Designing an antibody Fv against a Fic family protein

The target was a Fic family protein from Gammaproteobacteria, possibly a single domain of it: MLKAKFWRRIDQTQLTKKQAKVLNRMLDGDFEQGINSSQYQKVAEVSRPTATRHLAHLVELGCLKSTGAGGRSTRYILNYI

The starting Fv, with its heavy (H:) and light (L:) chains each numbered sequentially: VH: QVQLKESGPGLVAPSQSLSITCTVSGFSLTSYEVHWVRQPPGKGLEWLGIIYQDGEKSYDSALMSRLSISKDNSKSQVFLKMNSLQSTDTAMYYCASKYYLLSYYTVYWGQGTLVTVSA VL: DVLMTQTPLSLPVSLGDQASISCRSSQIPPYEDDIDFFEWYLQKPGQSPKLLIYKVSNRASGVPDRFSGSGSGTDFTLKISGVEAEDLGVYYCFQQFSDSGTFGGGTQLEIK

Folding the sequences together gives this model.
């Protein structure tokens, strides 16, 4: 029910199909320690600049939150409010 | 208010290295990408490279063997290093950040710092 | 190795004229979403560049509606539908492909 509860909170019409695909992979248990931009690129089949913008947008919408405060290995985890 | 400010050496001798610091305020480097751009006097803009929010980076292919970009998120600083300077590296050097929060998009530029490579 | 070719290099106009600036890339982006990183900038003398247009056709905040961008694939156009004195300067297109960015060579908009 976490997956169903997540989608009741999040307006899917604000997402691209690629963003929704990645979120569903994460909701199904992939990337438990967070996803980075390179992993996002692979799953969504996008360039790095697109991946970074998709991730930033998902944080803005409250779908994800950043786990890295600094340094080079920022990861994003599901936001279960 | 968002601000970026470049600080560099001014004059550098050929074959030496260039180090420029971009100090940012009004936003977090964990949320925004930063580009480096230069402009030789009287010429056009030249993209040098980028550092993304997550610390990944990419460089212009012709310059990548001489360039290094890094950042310190806690100090709000982005660093550009370029080795083996020649007179053709004389330019105004800019840092720029792209702001894309709440469906609002803009690009903030520093005022630039002139670097002159002269014997 | 992406090249961005701007034409014309110099565009003399009278105030009130329509101006049109072309930008052509040497390659189609390998990812279709990368067209979203096509931008136009204006640099006035002695100033840093300023964003005019992002995502091919979206005006940045504070940019008058006399500016319009269009294009697809490799061909992009900026139009100004009534040039004012404040529009004078050098215009640059910019495209980011994957991890590589490229500016066009610039177009100087100047009074006849």
């Amino acid at each position: 029910m976490l997956k169903a509860k997540f989608w009741r909170r999040i307006d899917q019409t604000q997402l691209t199909k690629k963003q929704a695909k990645v979120l569903n992979r994460m909701l199904d248990g992939d990337f438990e320690q967070g996803i980075n931009s390179s992993q996002y690129q692979k799953v969504a089949e996008v360039s790095r600049p697109t991946a970074t913008r998709h991730l930033a947008h998902l944080v803005e919408l409250g779908c994800l939150k950043s786990t890295g405060a600094g340094g080079r290995s920022t990861r994003y985890i599901l936001n279960y409010i | 208010q968002v601000q970026l400010k470049e600080s560099g050496p001014g004059l550098v001798a050929p074959s030496q290295s260039l180090s420029i610091t971009c100090t940012v305020s009004g936003f977090s480097l964990t949320s925004y990408e930063v580009h480096w751009v230069r402009q030789p006097p009287g010429k056009g803009l030249e993209w040098l490279g980028i550092i993304y929010q997550d610390g990944e980076k990419s460089y212009d292919s012709a310059l990548m063997s001489r360039l290094s970009i890094s950042k310190d998120n806690s100090k709000s600083q982005v660093f550009l290093k370029m080795n083996s300077l020649q007179s053709t590296d004389t330019a105004m050097y800019y840092c720029a950040s792209k702001y894309y929060l709440l469906s609002y998009y803009t690009v903030y530029w520093g005022q630039g710092t002139l670097v002159t490579v002269s014997a | 190795d992406v090249l961005m070719t701007q034409t014309p290099l110099s565009l003399p106009v009278s105030l009130g004229d329509q101006a049109s600036i072309s930008c052509r890339s040497s390659q189609i982006p390998p990812y279709e979403d990368d067209i979203d990183f096509f931008e136009w900038y204006l640099q006035k003398p002695g100033q840093s560049p300023k964003l005019l247009i992002y995502k091919v056709s979206n005006r940045a905040s504070g940019v008058p509606d006399r500016f319009s961008g269009s294009g697809s694939g490799t061909d992009f156009t900026l139009k100004i539908s009534g040039v004012e004195a404040e529009d004078l300067g050098v215009y640059y297109c910019f495209q980011q492909f994957s991890d590589s960015g490229t500016f066009g060579g610039g177009t100087q908009l100047e009074i006849k």

The structures here were modelled rather than measured, so every effect on binding should be read as a prediction.

The first trial combined H:Y52F and H:Y100F, and predicted affinity fell. Each substitution removed a hydroxyl and kept a ring. Position H:52, in CDR-H2, still lay against the target's helical residues R48, P49 and T52 (target residues carry no prefix), and H:100, in CDR-H3, still met R53. That unchanged packing did not explain the fall, although H:L101 lost touch with E60. The starting design remained the current lead.

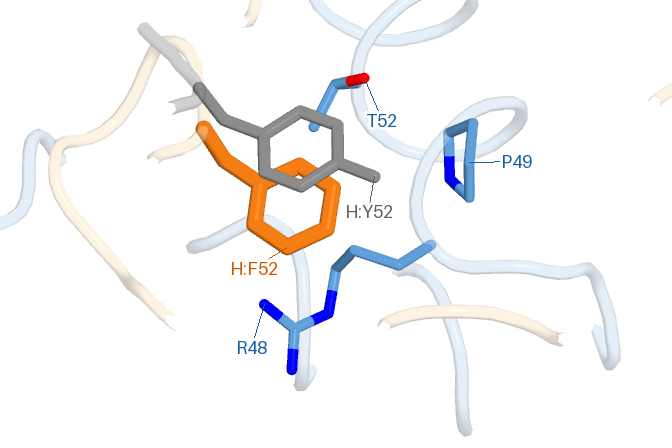
H:Y52F beside target R48, P49 and T52, with the old side chain in gray, the new one in orange and the target in blue. Throughout, dashed lines are the polar contacts of just the one model drawn; the discussion ignores those that don't recur across predictions.

Pairing H:Y52F with L:D99N made the modelled interaction far weaker. L:D99, in CDR-L3, had rested against R48, as had H:Y52, so both substitutions altered the surroundings of one arginine. No reliable pose emerged to show what went wrong.

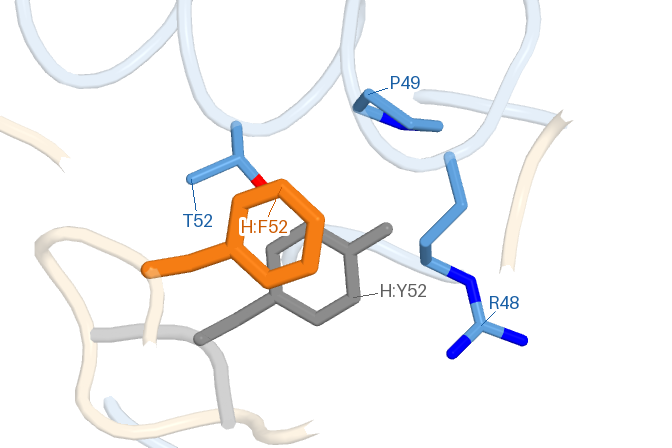
H:Y52F with target R48, P49 and T52.

With H:D54N and H:Y100F, the Fv was predicted to bind better. The pose shifted. H:D54, in CDR-H2, had hydrogen-bonded to S37; the neutral asparagine kept its packing on T74, bonded to Y76 and made a backbone-to-backbone hydrogen bond with G71. H:E56 took over S37, H:E33 formed a salt bridge with R53, and H:F100 stayed against R53. This rearrangement may have driven the gain, and both substitutions entered the current lead.

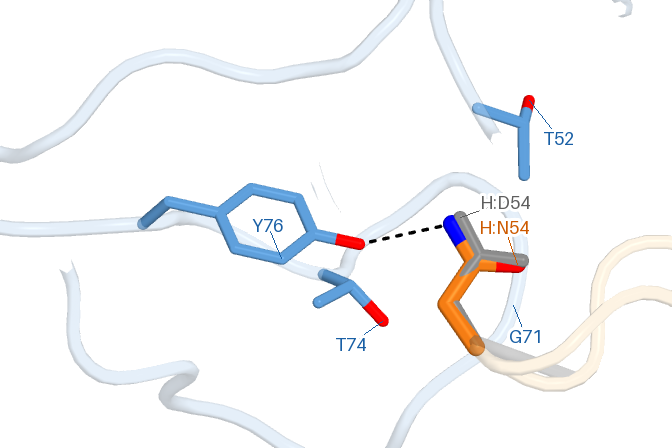
H:D54N with target T52, G71, T74 and Y76, the old binder laid onto the new pose.

Next came H:L102D with L:Y31V, and predicted affinity dropped. In CDR-H3, the leucine had touched Q14, whereas the aspartate found no stable partner. In CDR-L1, L:Y31 had bonded to Q41 and covered V46 and S47, but the smaller valine reached only V46. Either loss could have mattered.

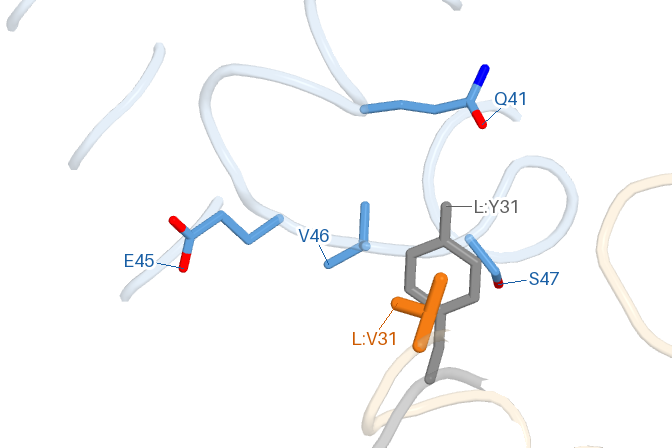
L:Y31V with target Q41, E45, V46 and S47.

L:Y31H alone left the modelled interaction about as strong as before. Histidine touched only S47, giving up Q41 and V46, so those particular contacts seemed dispensable with a smaller polar ring in place. The current lead kept its tyrosine.

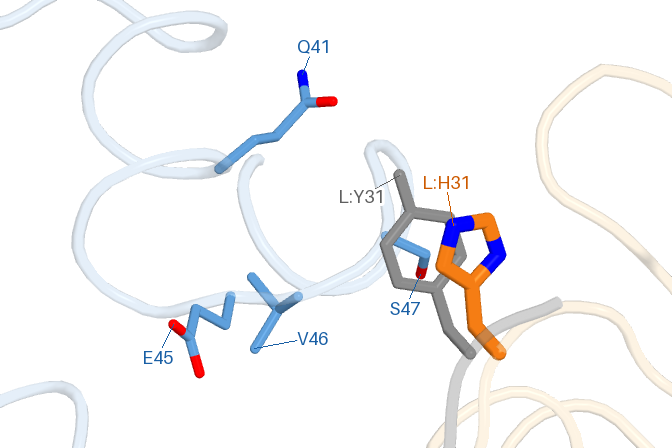
L:Y31H with target Q41, E45, V46 and S47.

The trial of H:S31G with L:I35K raised predicted affinity. H:S31, in CDR-H1, had only grazed E60, and neither the glycine nor either residue at L:35, in CDR-L1, held a steady target contact. Elsewhere, H:Y52 regained R48 and L:S98 bonded to that arginine's backbone, while H:S58 and H:Y99 lost hydrogen bonds. The effect was presumably indirect, perhaps through loop shape. Both substitutions were carried forward.

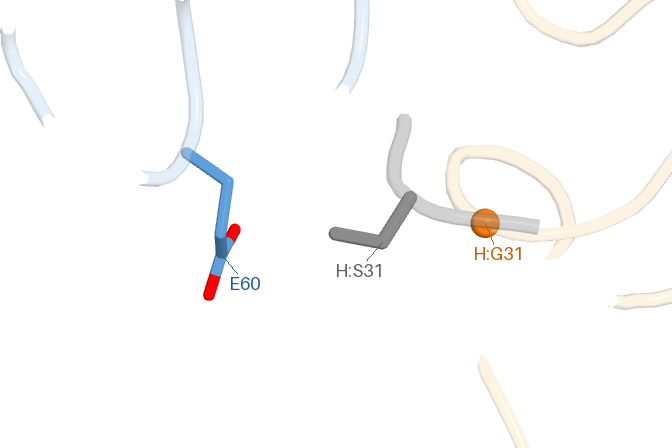
H:S31G with target E60.

H:Y52F together with L:F37Y was predicted to bind much worse. H:F52 retained the tyrosine's partners. L:F37, in CDR-L1, had packed against P49, T50 and R53; its new hydroxyl brought hydrogen bonds to T50, but the ring left R53 and L:D33 lost its packing on T50. Added hydrogen bonds did not guarantee a better design.

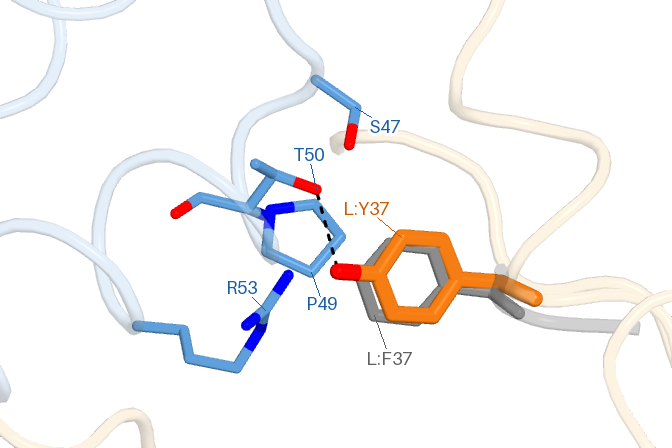
L:F37Y with target S47, P49, T50 and R53.

After H:Y105H, predicted affinity was essentially unchanged. This CDR-H3 tyrosine had merely brushed R53, and histidine made no lasting contact, consistent with a position on the margin of the interface. The substitution was not kept.

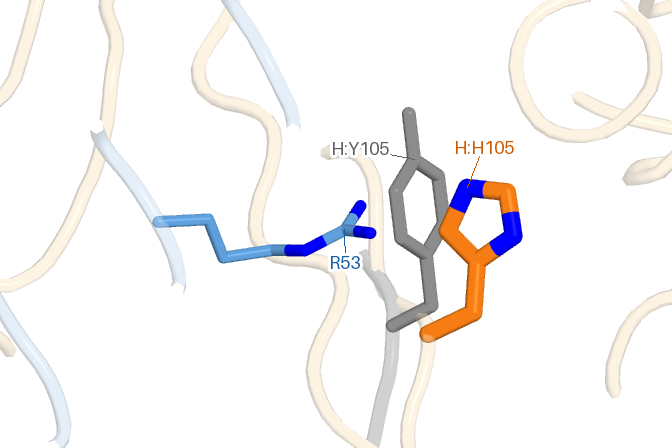
H:Y105H with target R53.

The modelled interaction weakened with H:S58E and L:Y31Q. In CDR-H2, glutamate turned a glancing contact with R48 into a salt bridge, but L:D99 lost its own bridge to R48, so the arginine seemed only to exchange partners. Meanwhile, glutamine at L:31 touched just S47, where tyrosine had spanned E45 through S47. Histidine had been tolerated with equally little contact, so that loss alone was an incomplete explanation.

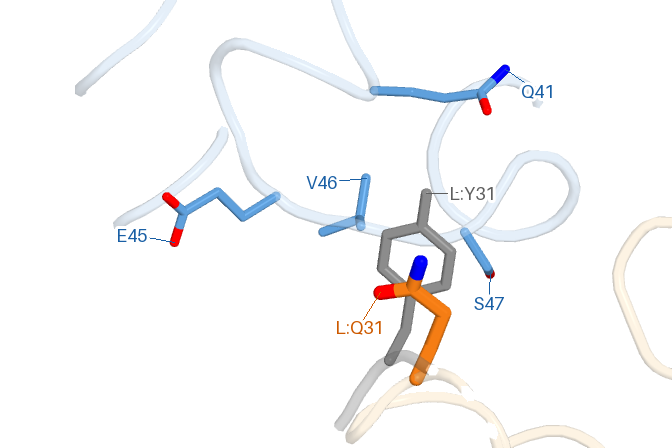
L:Y31Q with target Q41, E45, V46 and S47.

Combining H:Y52F with L:F37L lowered predicted affinity. Leucine kept none of the ring's contacts with P49, T50 and R53, and in a shifted pose H:F52 held only P49. H:E56 also lost its bond to S37. The two original aromatic residues may have helped seat the Fv on this helix.

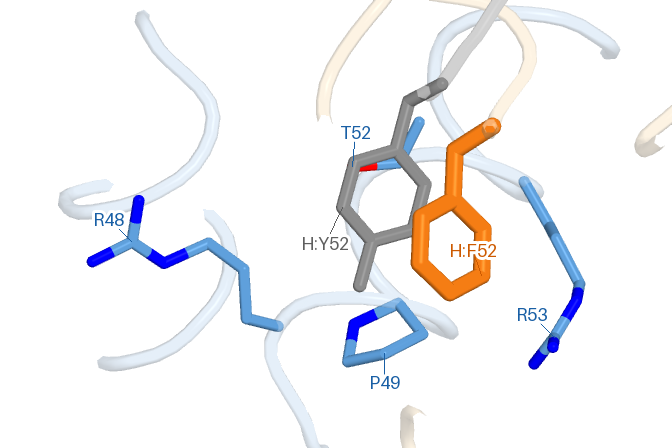
H:Y52F with target R48, P49, T52 and R53.

For H:Y52F with L:F38Y, the fall in predicted affinity was large. H:F52 kept P49 and T52 but let go of R48. Neither residue at L:38 steadily touched the target, yet nearby L:D33 traded its hydrogen bonds to S47 and T50 for a salt bridge with K18, suggesting that CDR-L1 had been disturbed.

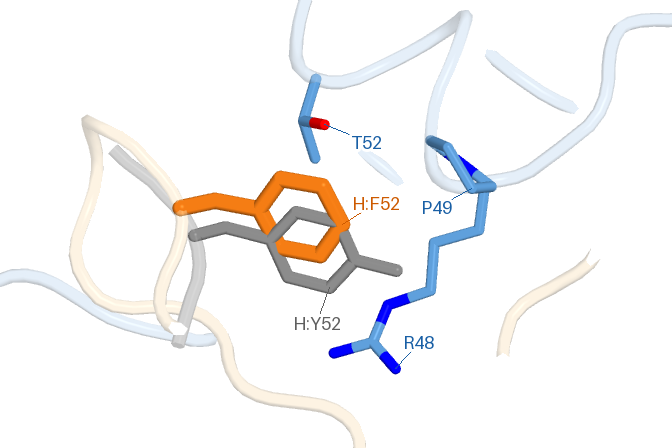
H:Y52F with target R48, P49 and T52.

On its own, L:Y31D was predicted to bind far worse. The tyrosine had covered E45, V46 and S47, and the aspartate gave no trustworthy pose. A short, negative side chain might have been repelled by E45 and by the loop's own acidic residues, a problem that the tolerated histidine would not have had.

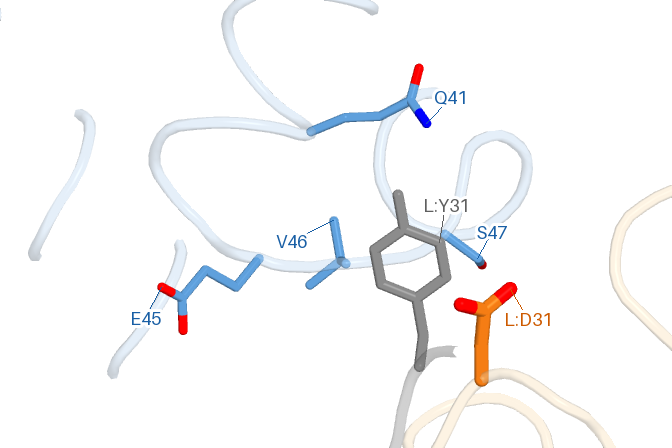
L:Y31D with target Q41, E45, V46 and S47.

H:F100Y, a return to the starting residue, strengthened the modelled interaction. The ring still packed against R53, and the tyrosine now hydrogen-bonded to it as well, while H:Q53 gained contact with A56. Tyrosine can offer arginine both a flat face and an oxygen, which plausibly explained the gain. This design became the current lead. The result also suggested that H:D54N had been the useful half of its earlier pair.

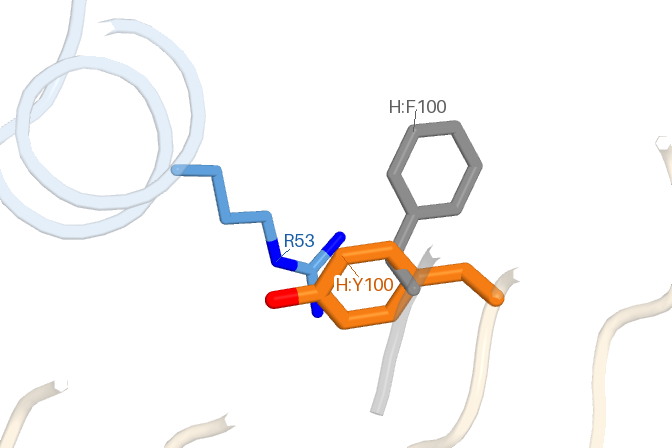
H:F100Y with target R53.

Tested alone, L:D99N left predicted affinity roughly level. A hydrogen bond to R48 replaced the salt bridge, so a neutral polar partner appeared sufficient, perhaps because H:E56 also supplied a negative charge there. The aspartate stayed.

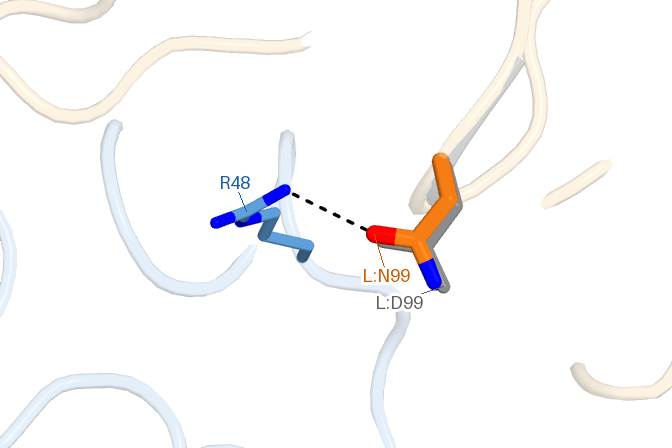
L:D99N with target R48.

Predicted affinity fell sharply with H:Y52F and H:E56M. The CDR-H2 glutamate had bonded to S37, formed a salt bridge with R48 and packed against G71 and R72. Uncharged methionine offered only packing, on R48 and G71. H:F52 exchanged R48 for R53, and hydrogen bonds from H:Q53 to T52 and from H:Y100 to R53 disappeared.

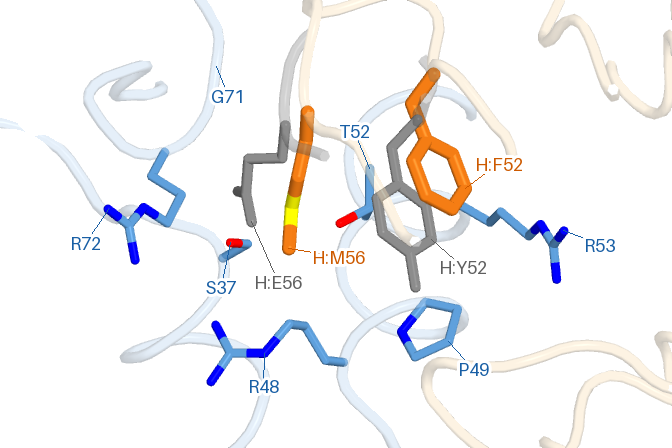
H:E56M and H:Y52F with target S37, R48, P49, T52, R53, G71 and R72.

H:E56M with H:Y100F also made the modelled interaction much weaker. Methionine touched only G71 and R72, phenylalanine could not hydrogen-bond to R53, and H:Y52 came away from R48 and P49. Both helix arginines had lost a polar partner, a likely reason for the decline.

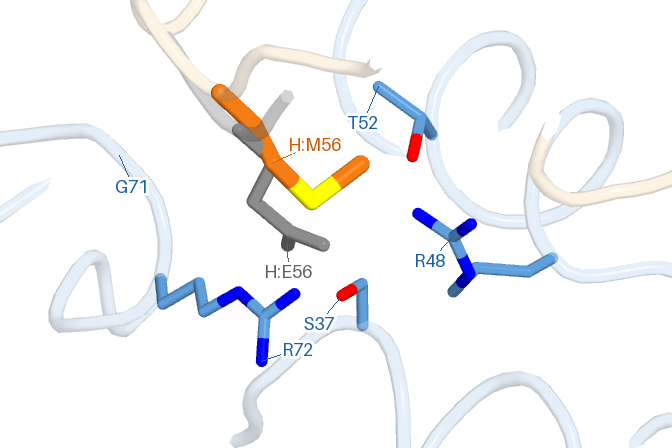
H:E56M with target S37, R48, T52, G71 and R72.

The Fv carrying H:Q53V and H:E56M was predicted to bind worse. H:Q53, in CDR-H2, had bonded to T52 and packed on T52 and A56, whereas the short, nonpolar valine scarcely reached A56. Methionine lay against R48 and G71 without the glutamate's polar bonds. The contacts did not explain why this decline was milder than in the preceding pairings.

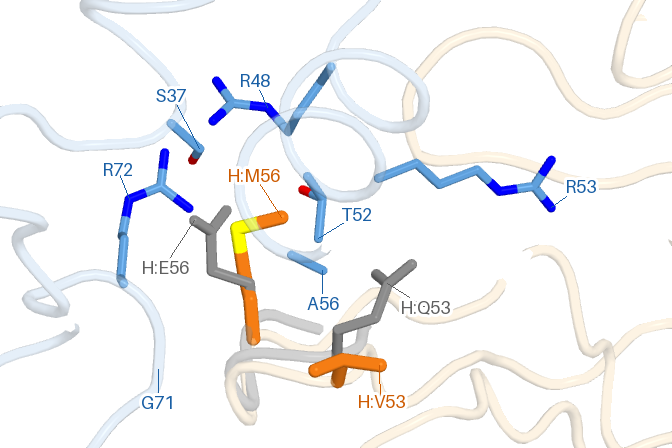
H:E56M and H:Q53V with target S37, R48, T52, R53, A56, G71 and R72.

With H:E56M and H:K57D, predicted affinity dropped steeply. H:K57, in CDR-H2, had hardly touched R48, and the aspartate gained a salt bridge and a backbone hydrogen bond with R72. However, methionine again only packed, on R48, G71 and R72, while H:Y52 lost R48 and H:Q53 lost T52. A neighbouring negative charge apparently could not stand in for H:E56.

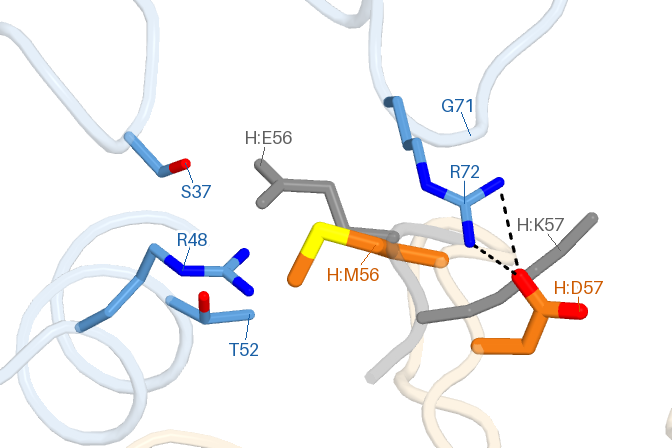
H:E56M and H:K57D with target S37, R48, T52, G71 and R72.

The best design overall came from the H:F100Y trial and differed from the start by H:S31G, H:D54N and L:I35K. It had a confidently modelled interface and was predicted to bind far better than the starting Fv.

Its sequence was: VH: QVQLKESGPGLVAPSQSLSITCTVSGFSLTGYEVHWVRQPPGKGLEWLGIIYQNGEKSYDSALMSRLSISKDNSKSQVFLKMNSLQSTDTAMYYCASKYYLLSYYTVYWGQGTLVTVSA VL: DVLMTQTPLSLPVSLGDQASISCRSSQIPPYEDDKDFFEWYLQKPGQSPKLLIYKVSNRASGVPDRFSGSGSGTDFTLKISGVEAEDLGVYYCFQQFSDSGTFGGGTQLEIK

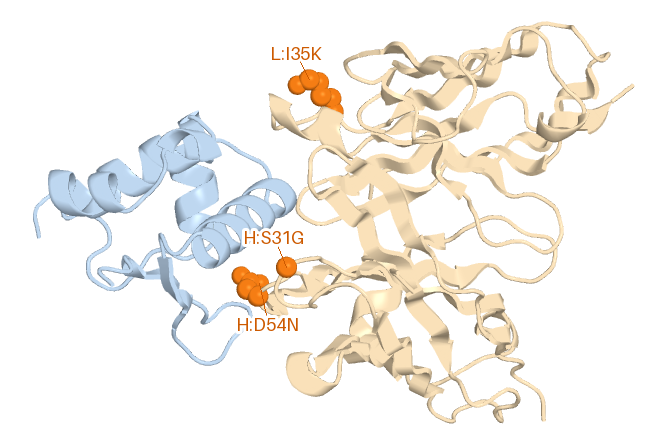
The final complex, with the target in pale blue, the binder in pale orange and side chains that differ from the start as orange spheres.

For this target, the predictions favored aromatic packing on the helix from R48 to R53, with polar partners for both arginines. H:Y52 and L:F37 met P49, H:Y100 and H:E33 held R53, and H:E56 and L:D99 paired with R48, although asparagine served about as well at L:99. Around that core, H:Q53 bonded to T52, L:D33 to S47 and T50, and neutral H:N54 to the backbone of G71. L:31 suited tyrosine or histidine. H:G31 and L:K35 were favored as a pair, despite making no steady target contact.

The predictions argued against aspartate at L:31 and against removing the hydroxyl of H:Y100. Every design containing H:Y52F or H:E56M also fared worse, as did both with a replacement for L:F37, though none of these substitutions was tested alone. New hydrogen bonds and salt bridges were best avoided when they came at the cost of the established contacts along the helix.